# Mutating a nanobody against a bacterial mRNA interferase

The target is a bacterial mRNA interferase: MSRVREAPIAPAVRRRGEIWFADLDPIVGREQAGRRPVLIISDDTFSNGPADLVIVCPMTSTLRPIRSFVVIAPPEGGVTVPSAIMCHQVRTISVKRLIERWGAVSGATQQKVSDIVRILIP

The starting binder is a nanobody (VHH): EVQLLESGGGEVQPGGSLRLSCAASGFTISNYAMSWYRQAPGKQREWVSEINRDGIINYAESVKGRFTISRDNAKNTLYLQMSSLRAEDTAVYYCAKRPPSEYAFLPDHWGQGTLVTVKP

Computed backbone of the complex, before any changes:
């Protein structure tokens, strides 16, 4: 009996550069809250390791001319509206907060986010 | 009641121009992010352009340099000036509104659409 004739299984592996819709509630203070996409910035080994954690940058659909924002436009990363990656909001979250993968950003976008995060955490 | 009513679609030859309008009622367009989307036959709806509350404008790469989004706050109307039209621009064009909330990653209201056909 075959159990694998259906469409490819949805990704079980979380990868650096993927955008996932996530539930960030509850929060404390000025942390970014709510259901919103996040960019995974942790490496694949950590993101799929036994700690059940990923390191992410949350995203906002409210664009501001802020140095720590990296803007992407549809269709990059599976966003449907222009969106900003908030590099200053780097945060470790449980993989259980991840709801749905939207897509992946370009290598150039990954590099730009990396560079900004590195500046903020020397 | 929120309503969005597109107009200005029609047939045009390649290289031609059209201006689409979206008359909004039930809300003030300058308080929201306002967008144009399009859907060609048999294709998924795709984002074209947006102007947000702060006046920040973005375009899909396929239309940069050819399309210009603008709004007239006094008339509560959104515009899309399309020039250098190509066959691949043939689609139903939709006006859309999304809340100014940072959680609003999809429009919450859509117009009925206006058809643009680029034909020789």
């Amino acid at each position: 009996m075959s159990r694998v004739r259906e469409a490819p299984i949805a990704p079980a592996v979380r990868r650096r550069g993927e955008i996932w819709f996530a539930d960030l509630d509850p929060i404390v203070g000025r942390e970014q809250a709510g259901r919103r996409p996040v960019l995974i910035i942790s490496d694949d080994t950590f993101s799929n390791g036994p700690a059940d954690l990923v390191i992410v940058c949350p995203m906002t659909s409210t664009l501001r001319p802020i140095r720590s924002f990296v803007v992407i436009a549809p269709p990059e990363g599976g966003v449907t509206v222009p969106s900003a990656i908030m590099c200053h909001q780097v945060r470790t979250i449980s993989v259980k907060r991840l709801i749905e993968r939207w897509g992946a950003v370009s290598g150039a976008t990954q590099q730009k986010v990396s560079d900004i995060v590195r500046i903020l955490i020397p | 009641e929120v309503q969005l009513l597109e107009s200005g679609g029609g047939e045009v030859q390649p290289g031609g121009s059209l201006r689409l309008s979206c008359a909004a009622s039930g809300f003030t367009i300058s308080n929201y992010a306002m967008s144009w989307y399009r859907q060609a036959p048999g294709k998924q709806r795709e984002w074209v352009s947006e102007i947000n509350r702060d006046g920040i404008i973005n375009y899909a790469e396929s239309v940069k340099g050819r399309f210009t989004i603008s709004r007239d706050n006094a008339k509560n109307t959104l515009y899309l000036q399309m020039s250098s039209l190509r066959a691949e621009d043939t689609a139903v064009y939709y006006c859309a509104k999304r809340p100014p909330s940072e959680y609003a990653f999809l429009p919450d209201h859509w117009g009925q659409g206006t058809l643009v056909t680029v034909k020789p």

The site centres on two stretches of the target, Thr60 to Pro65 and Thr80 to Pro82, both mostly loop, beside a strand surface that includes Arg36, Pro37 and Trp102. The nanobody's CDR3 forms hydrogen bonds around target Ser61 and lays its Phe105 against the strand surface. CDR2 rests on target Leu63 and Pro82. From the nanobody framework, Tyr37 hydrogen-bonds to the backbone of target Thr80, and Trp47 covers target Ala73, Pro74 and Pro82.

Residues are numbered sequentially along each chain, not by an antibody scheme. All structures here are generated by a model, and all binding effects are computed from them rather than measured. Each mutant is made from, and compared with, the best design so far, called the incumbent.

## Asn52Ile

Asn52Ile, in CDR2, gives a predicted loss. The asparagine only grazes target Leu63, so a hydrophobic replacement might seem a good match, but the mutant cannot be placed on the target with confidence. A branched, nonpolar residue may suit this part of the loop poorly, although no contacts are available to show it.

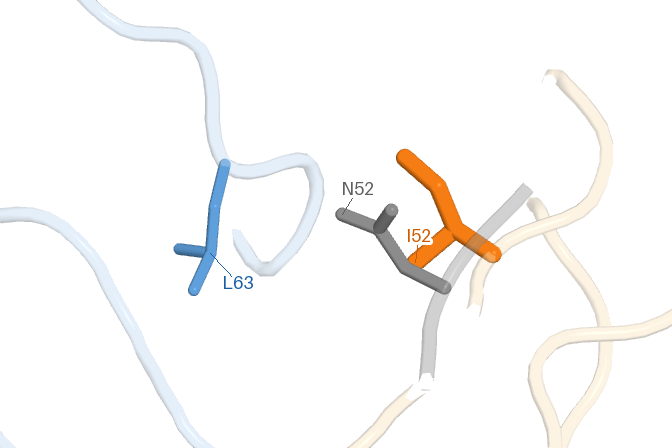
Asn52Ile is shown near target Leu63, with the old side chain gray, the new one orange and the target in blue. Here and below, any dashes link polar atoms that lie close in one sampled model; the text follows the consensus of the predictions, so the two can differ.

## Ser101Asn

With Ser101Asn, in CDR3, the modelled interaction gets weaker. Ser101 hydrogen-bonds to target Ser61 through its backbone, which asparagine could in principle do too. The mutant has no reliable modelled arrangement, so the loss goes unexplained.

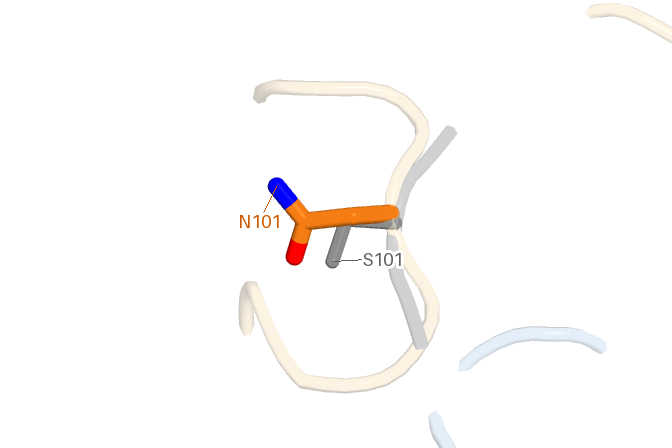
Ser101Asn is shown with no target residue close enough to be drawn.

## Ser101Gln + Ala104Tyr

The CDR3 double mutant Ser101Gln + Ala104Tyr leaves predicted binding about level, and the starting design remains the incumbent. Gln101 loses the backbone hydrogen bond to target Ser61, whereas Tyr104 keeps its own and adds packing against target Ser61 and Val81.

Among other shifts, binder Arg98 gains a hydrogen bond to target Thr62, while binder Tyr37 loses its bond to target Thr80. The gains and losses plausibly cancel.

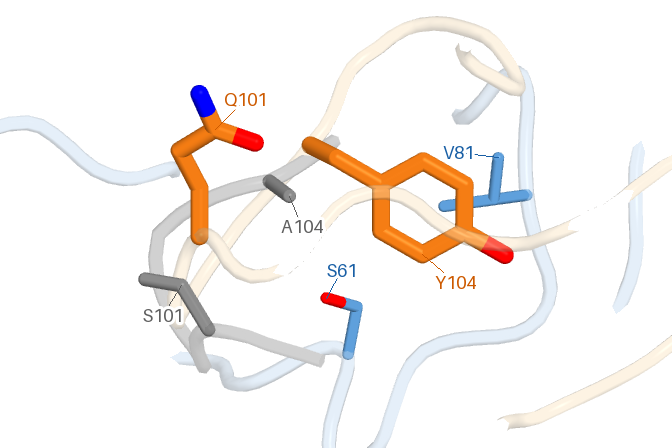
Ser101Gln + Ala104Tyr is shown with target Ser61 and Val81.

## Asn58Lys + Ala104Ser

Asn58Lys + Ala104Ser brings a large predicted loss. In the incumbent, Asn58 of CDR2 lies against target Pro82, and the backbone of Ala104 bonds to target Ser61. The mutant yields no dependable complex. A charged lysine may be unwelcome beside the nonpolar proline ring, but its effect cannot be separated from that of the serine.

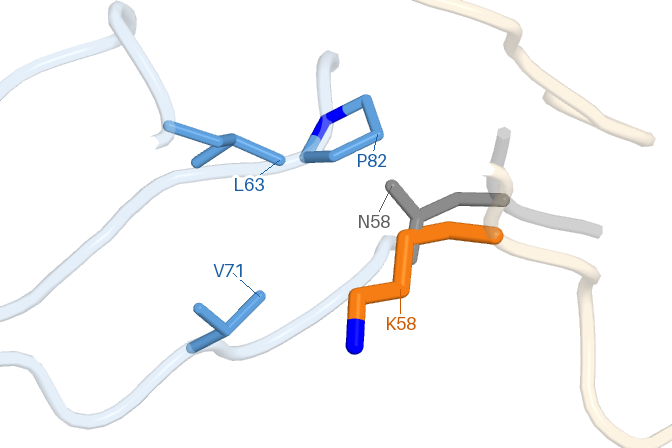
Asn58Lys is shown with target Leu63, Val71 and Pro82.

## Tyr103Asp

The CDR3 mutant Tyr103Asp is predicted to bind more tightly and becomes the incumbent. The tyrosine lies across target Ala33, Gly34 and Arg36 and hydrogen-bonds to the Ala33 backbone. The much shorter aspartate only brushes target Arg35, Arg36 and Ser61. Next door, binder Glu102 loses its salt bridge to target Arg36 and gains a backbone hydrogen bond to target Thr60.

Direct contact therefore does not explain the gain. Removing the bulky ring may let CDR3 settle better, and a negative charge is compatible with the nearby arginines.

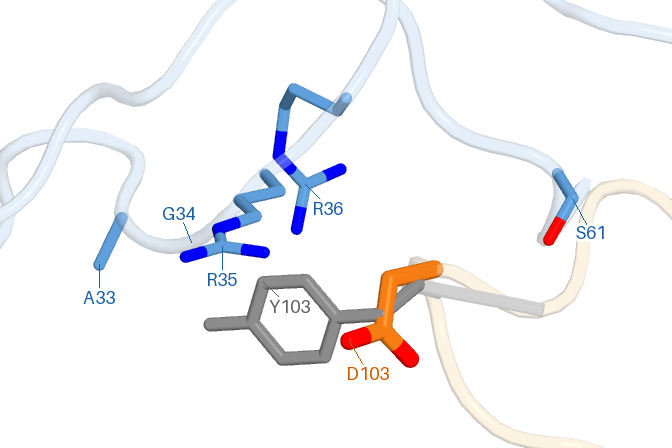
Tyr103Asp is shown with target Ala33, Gly34, Arg35, Arg36 and Ser61.

## Glu50Phe + Asp54Leu

The modelled interaction gets much weaker with Glu50Phe + Asp54Leu, which makes two acidic CDR2 positions hydrophobic. Glu50 sits against target Pro82, while Asp54 lies at the fringe of target Leu63 and Arg64. No trustworthy placement emerges for the mutant. The phenyl ring may crowd the interface, or a useful charge near target Arg64 may be lost, but neither mutation is tested alone.

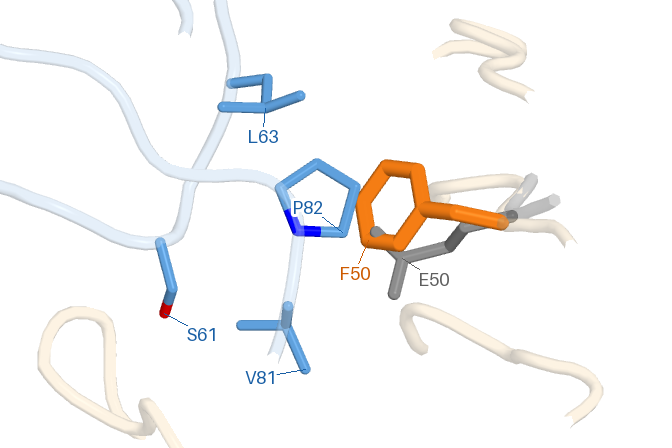
Glu50Phe is shown with target Ser61, Leu63, Val81 and Pro82.

## Glu50Asp

Glu50Asp produces a large predicted loss. Aspartate keeps the charge but is shorter by a methylene group, and the mutant has no convincing fit to the target. Charge alone thus seems insufficient here. Glutamate's length may be needed to meet target Pro82 and to position the carboxylate.

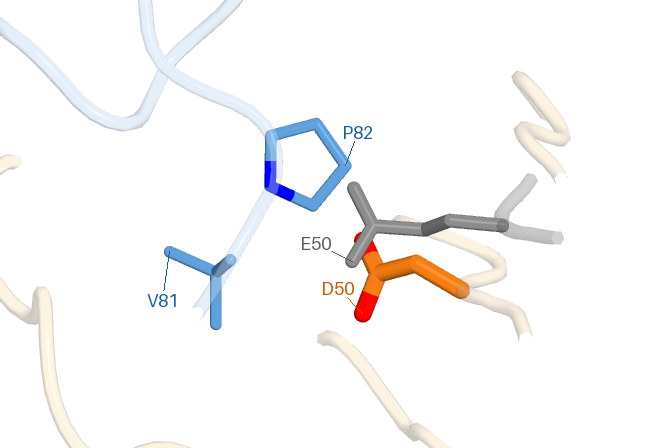
Glu50Asp is shown with target Val81 and Pro82.

## Ile56Thr

The CDR2 mutant Ile56Thr is predicted to bind far more weakly. Ile56 rests against target Leu63 and Arg64. Threonine retains the branched shape but is smaller and carries a hydroxyl group. The mutant's contacts are uncertain, but a reasonable inference is that target Leu63 needs a substantial nonpolar partner.

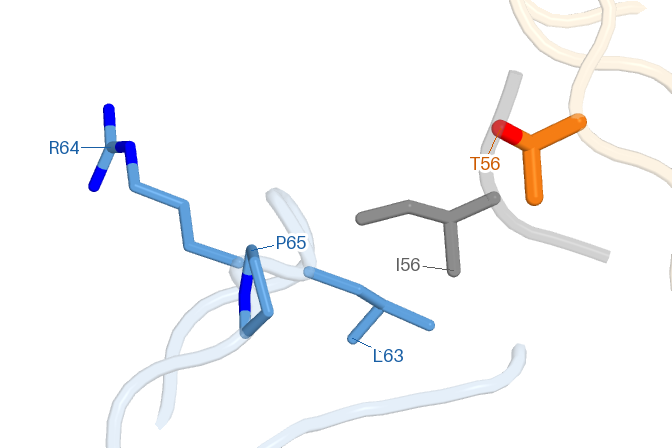
Ile56Thr is shown with target Leu63, Arg64 and Pro65.

## Asn58Val

Asn58Val gives a predicted gain and joins Asp103 in the incumbent. Both side chains lie against target Pro82, so the partner stays the same while the chemistry changes. Valine offers the proline ring a compact hydrocarbon surface and probably avoids the cost of partly burying a polar amide.

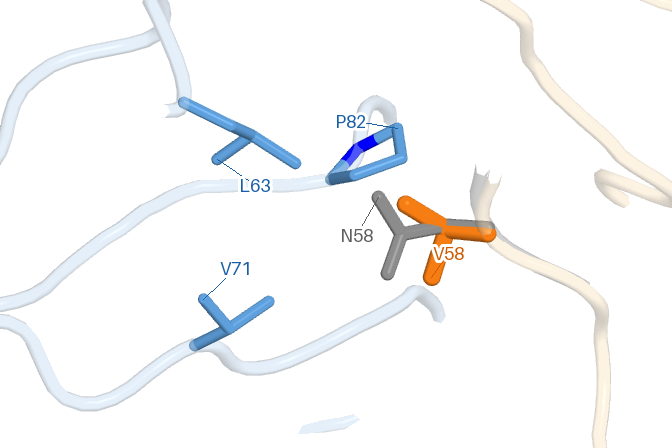
Asn58Val is shown with target Leu63, Val71 and Pro82.

## Val58Tyr + Asp103Tyr

With Val58Tyr + Asp103Tyr, the modelled interaction gets much weaker. Locally, both rings add contact: Tyr58 reaches target Leu63 as well as Pro82, and Tyr103 again covers target Ala33, Gly34 and Arg36. Binder Glu102 also regains its salt bridge.

However, binder Ile56 comes away from target Leu63 and Arg64, and binder Asn52 loses a hydrogen bond that it makes to the Leu63 backbone in the incumbent. Tyr58 may displace its CDR2 neighbours, but the mutant also reverses the favourable change at 103, so the loss cannot be assigned to position 58 alone.

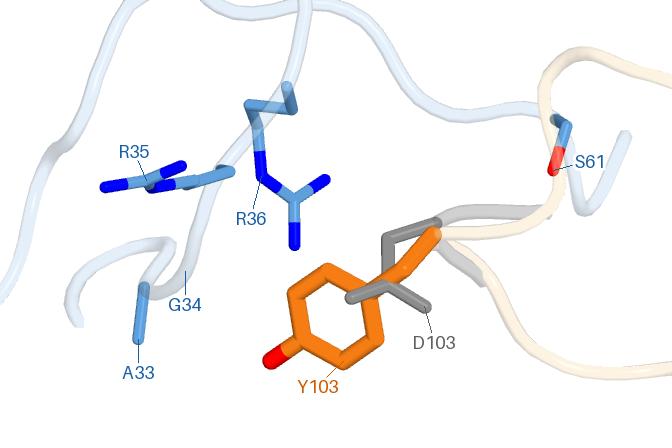
Asp103Tyr is shown with target Ala33, Gly34, Arg35, Arg36 and Ser61.

## Asp103Gln + Ala104Val

The mutant Asp103Gln + Ala104Val is predicted to bind more tightly, and both mutations are carried forward with Val58. Gln103 lies along target Arg36, which aspartate only skims, and Val104 preserves the backbone hydrogen bond to target Ser61.

Their neighbours adjust too. Binder Glu102 recovers the salt bridge to target Arg36 and bonds to target Thr60 through its side chain instead of its backbone, while binder Phe105 gains contact with target Val81. The pair appears to seat CDR3 better, though this comparison alone cannot divide the credit.

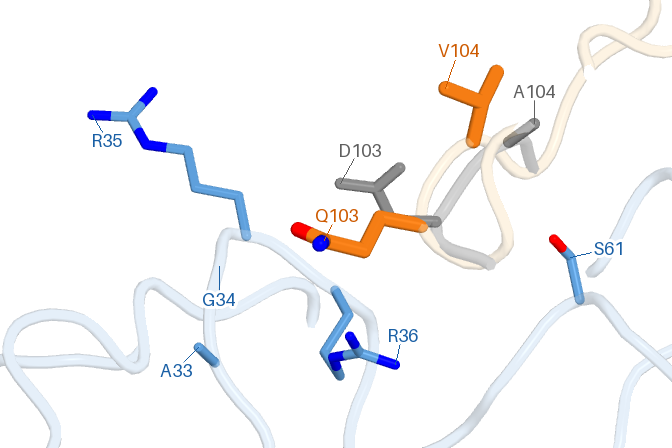
Asp103Gln + Ala104Val is shown with target Ala33, Gly34, Arg35, Arg36 and Ser61.

## Arg98Asn

Arg98Asn, in CDR3, causes a large predicted loss. The long arginine side chain lies against target Val81 and donates a hydrogen bond to the backbone of target Ser61. Asparagine keeps only a glancing contact with Val81, and binder Ser101 also loses its backbone bond to Ser61. Arginine's reach probably helps hold the surrounding loop against the target.

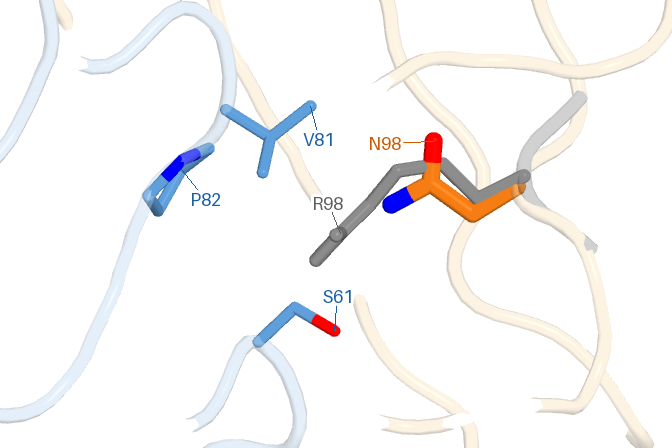
Arg98Asn is shown with target Ser61, Val81 and Pro82.

## Glu102Arg

The charge reversal Glu102Arg makes the modelled interaction far weaker. Glu102 forms a salt bridge with target Arg36, hydrogen-bonds to target Thr60 and ties its backbone to target Ser61. Arginine retains none of these bonds, probably because it is longer and faces a like charge.

The disruption spreads along CDR3: binder Ser101 loses its bond to target Ser61, and binder Phe105 leaves target Met59. A side-chain change can thus undo backbone interactions as well.

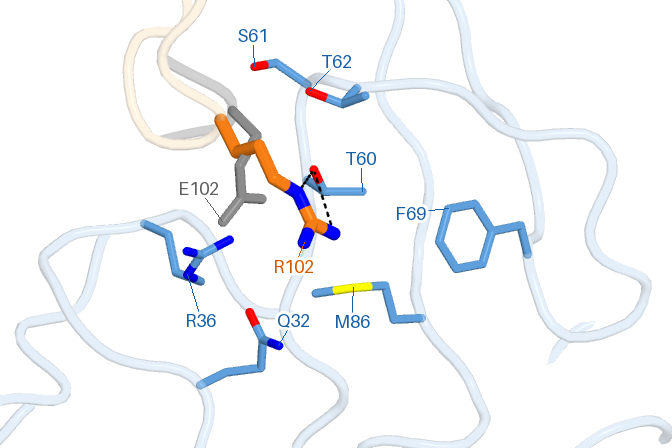
Glu102Arg is shown with target residues including Gln32, Arg36, Thr60, Ser61 and Thr62.

## Pro107Tyr

The CDR3 mutant Pro107Tyr is predicted to bind more weakly. Proline scarcely meets target Val81, whereas tyrosine packs against it. Binder Ile56 and Val58 also gain contacts with target Pro65 and Leu63, respectively. These additions do not account for the loss. One possibility is that proline's restricted backbone helps shape the loop.

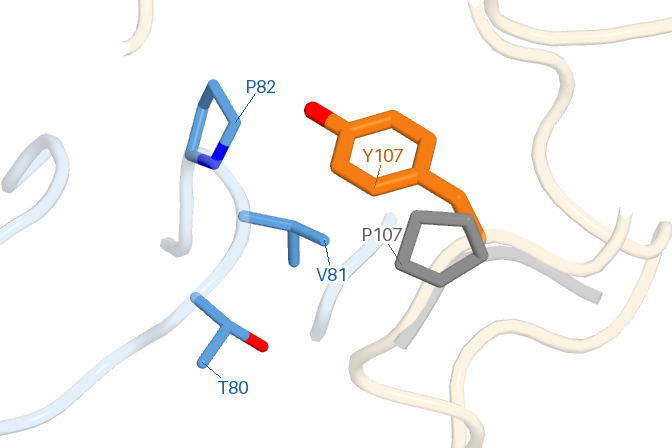
Pro107Tyr is shown with target Thr80, Val81 and Pro82.

## Leu106Met

Leu106Met leaves the modelled interaction essentially unchanged, so the incumbent keeps leucine. Both side chains make only light contact with target Thr80 and Val81. This CDR3 position seems peripheral enough to accept another nonpolar residue of similar size.

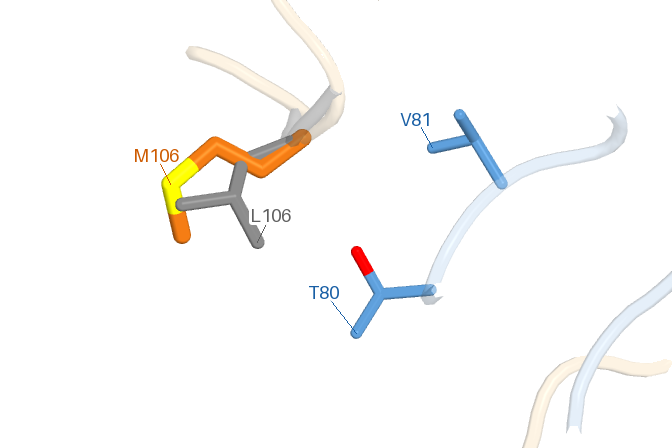
Leu106Met is shown with target Thr80 and Val81.

## Phe105Leu

Phe105Leu results in a large predicted loss. The phenyl ring nestles among target Pro37, Met59, Thr60, Ser61, Val81, Ser83 and Trp102, and the residue's backbone bonds to target Thr80. Leucine merely grazes Ser61 and Val81. The nearby polar contacts also rearrange, with binder Glu102 losing its salt bridge to target Arg36. Hydrophobic character is apparently not enough, and the pocket seems to need the ring's size and flat shape.

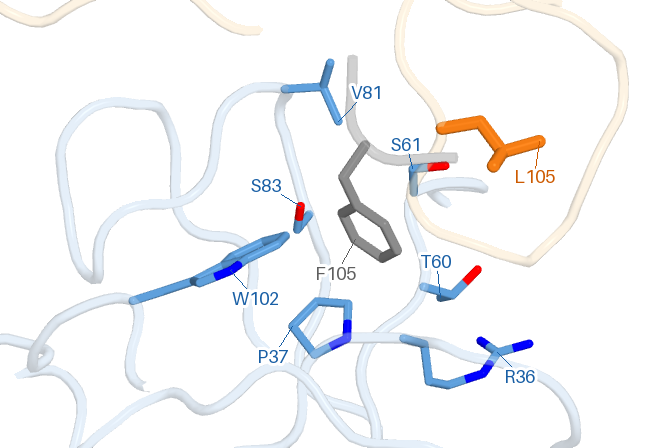
Phe105Leu is shown with target Arg36, Pro37, Thr60, Ser61, Val81, Ser83 and Trp102.

## Gln103Asp

Gln103Asp makes no clear difference to predicted binding, and glutamine stays. Aspartate gives up the packing against target Arg36, while binder Glu102 gains hydrogen bonds to target Gln32 and Thr60.

This mutant differs from the earlier Val58, Asp103 incumbent only by Ala104Val, yet it matches the present one. That suggests valine supplies most of the predicted gain from Asp103Gln + Ala104Val.

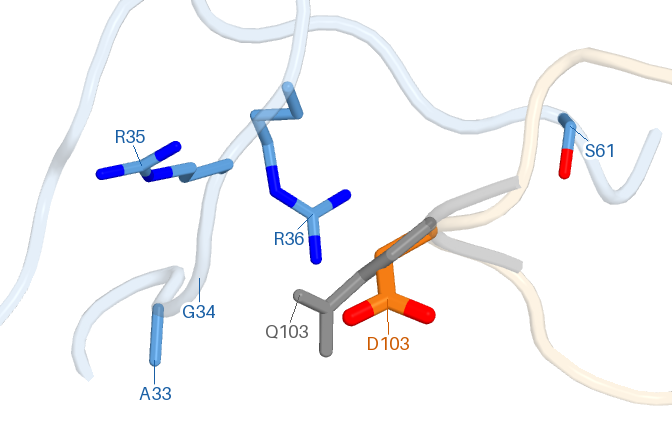
Gln103Asp is shown with target Ala33, Gly34, Arg35, Arg36 and Ser61.

## Asn58Val + Tyr103Gln + Ala104Val

The best design of the series carries these three mutations: EVQLLESGGGEVQPGGSLRLSCAASGFTISNYAMSWYRQAPGKQREWVSEINRDGIIVYAESVKGRFTISRDNAKNTLYLQMSSLRAEDTAVYYCAKRPPSEQVFLPDHWGQGTLVTVKP

It is predicted to bind far more tightly than the starting nanobody, and its interface is modelled with moderate confidence.

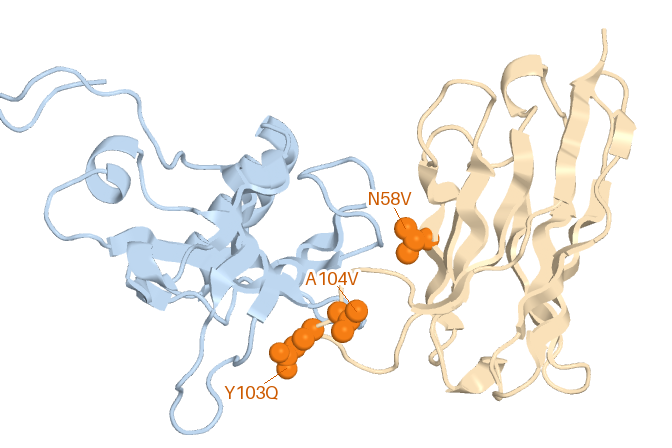
The whole final complex is shown with the target pale blue, the binder pale orange and the side chains of Asn58Val + Tyr103Gln + Ala104Val as orange spheres.

## What the target wants from a binder

The predictions favor a CDR3 anchored by an aromatic ring at 105, in the pocket by target Pro37 and Trp102, a glutamate at 102 facing target Arg36, and an arginine at 98 reaching the backbone of target Ser61. Backbone hydrogen bonds from binder positions 101, 102 and 104 converge on that same serine. Around these anchors, the preferred residues are valine at 104, glutamine or aspartate over tyrosine at 103, and proline at 107, while 106 accepts leucine or methionine.

In CDR2, the predictions favor nonpolar Ile56 and Val58 against target Leu63 and Pro82, with Glu50 and Asn52 retained. Framework Tyr37 and Trp47 also contact the target, but no mutant tests them.

The changes to avoid, on this computed evidence, are shortening the side chains at binder positions 50, 56, 98 or 105 and placing a positive charge at 102. Extra aromatic bulk also deserves caution, since the tyrosine mutants add contacts without a predicted gain.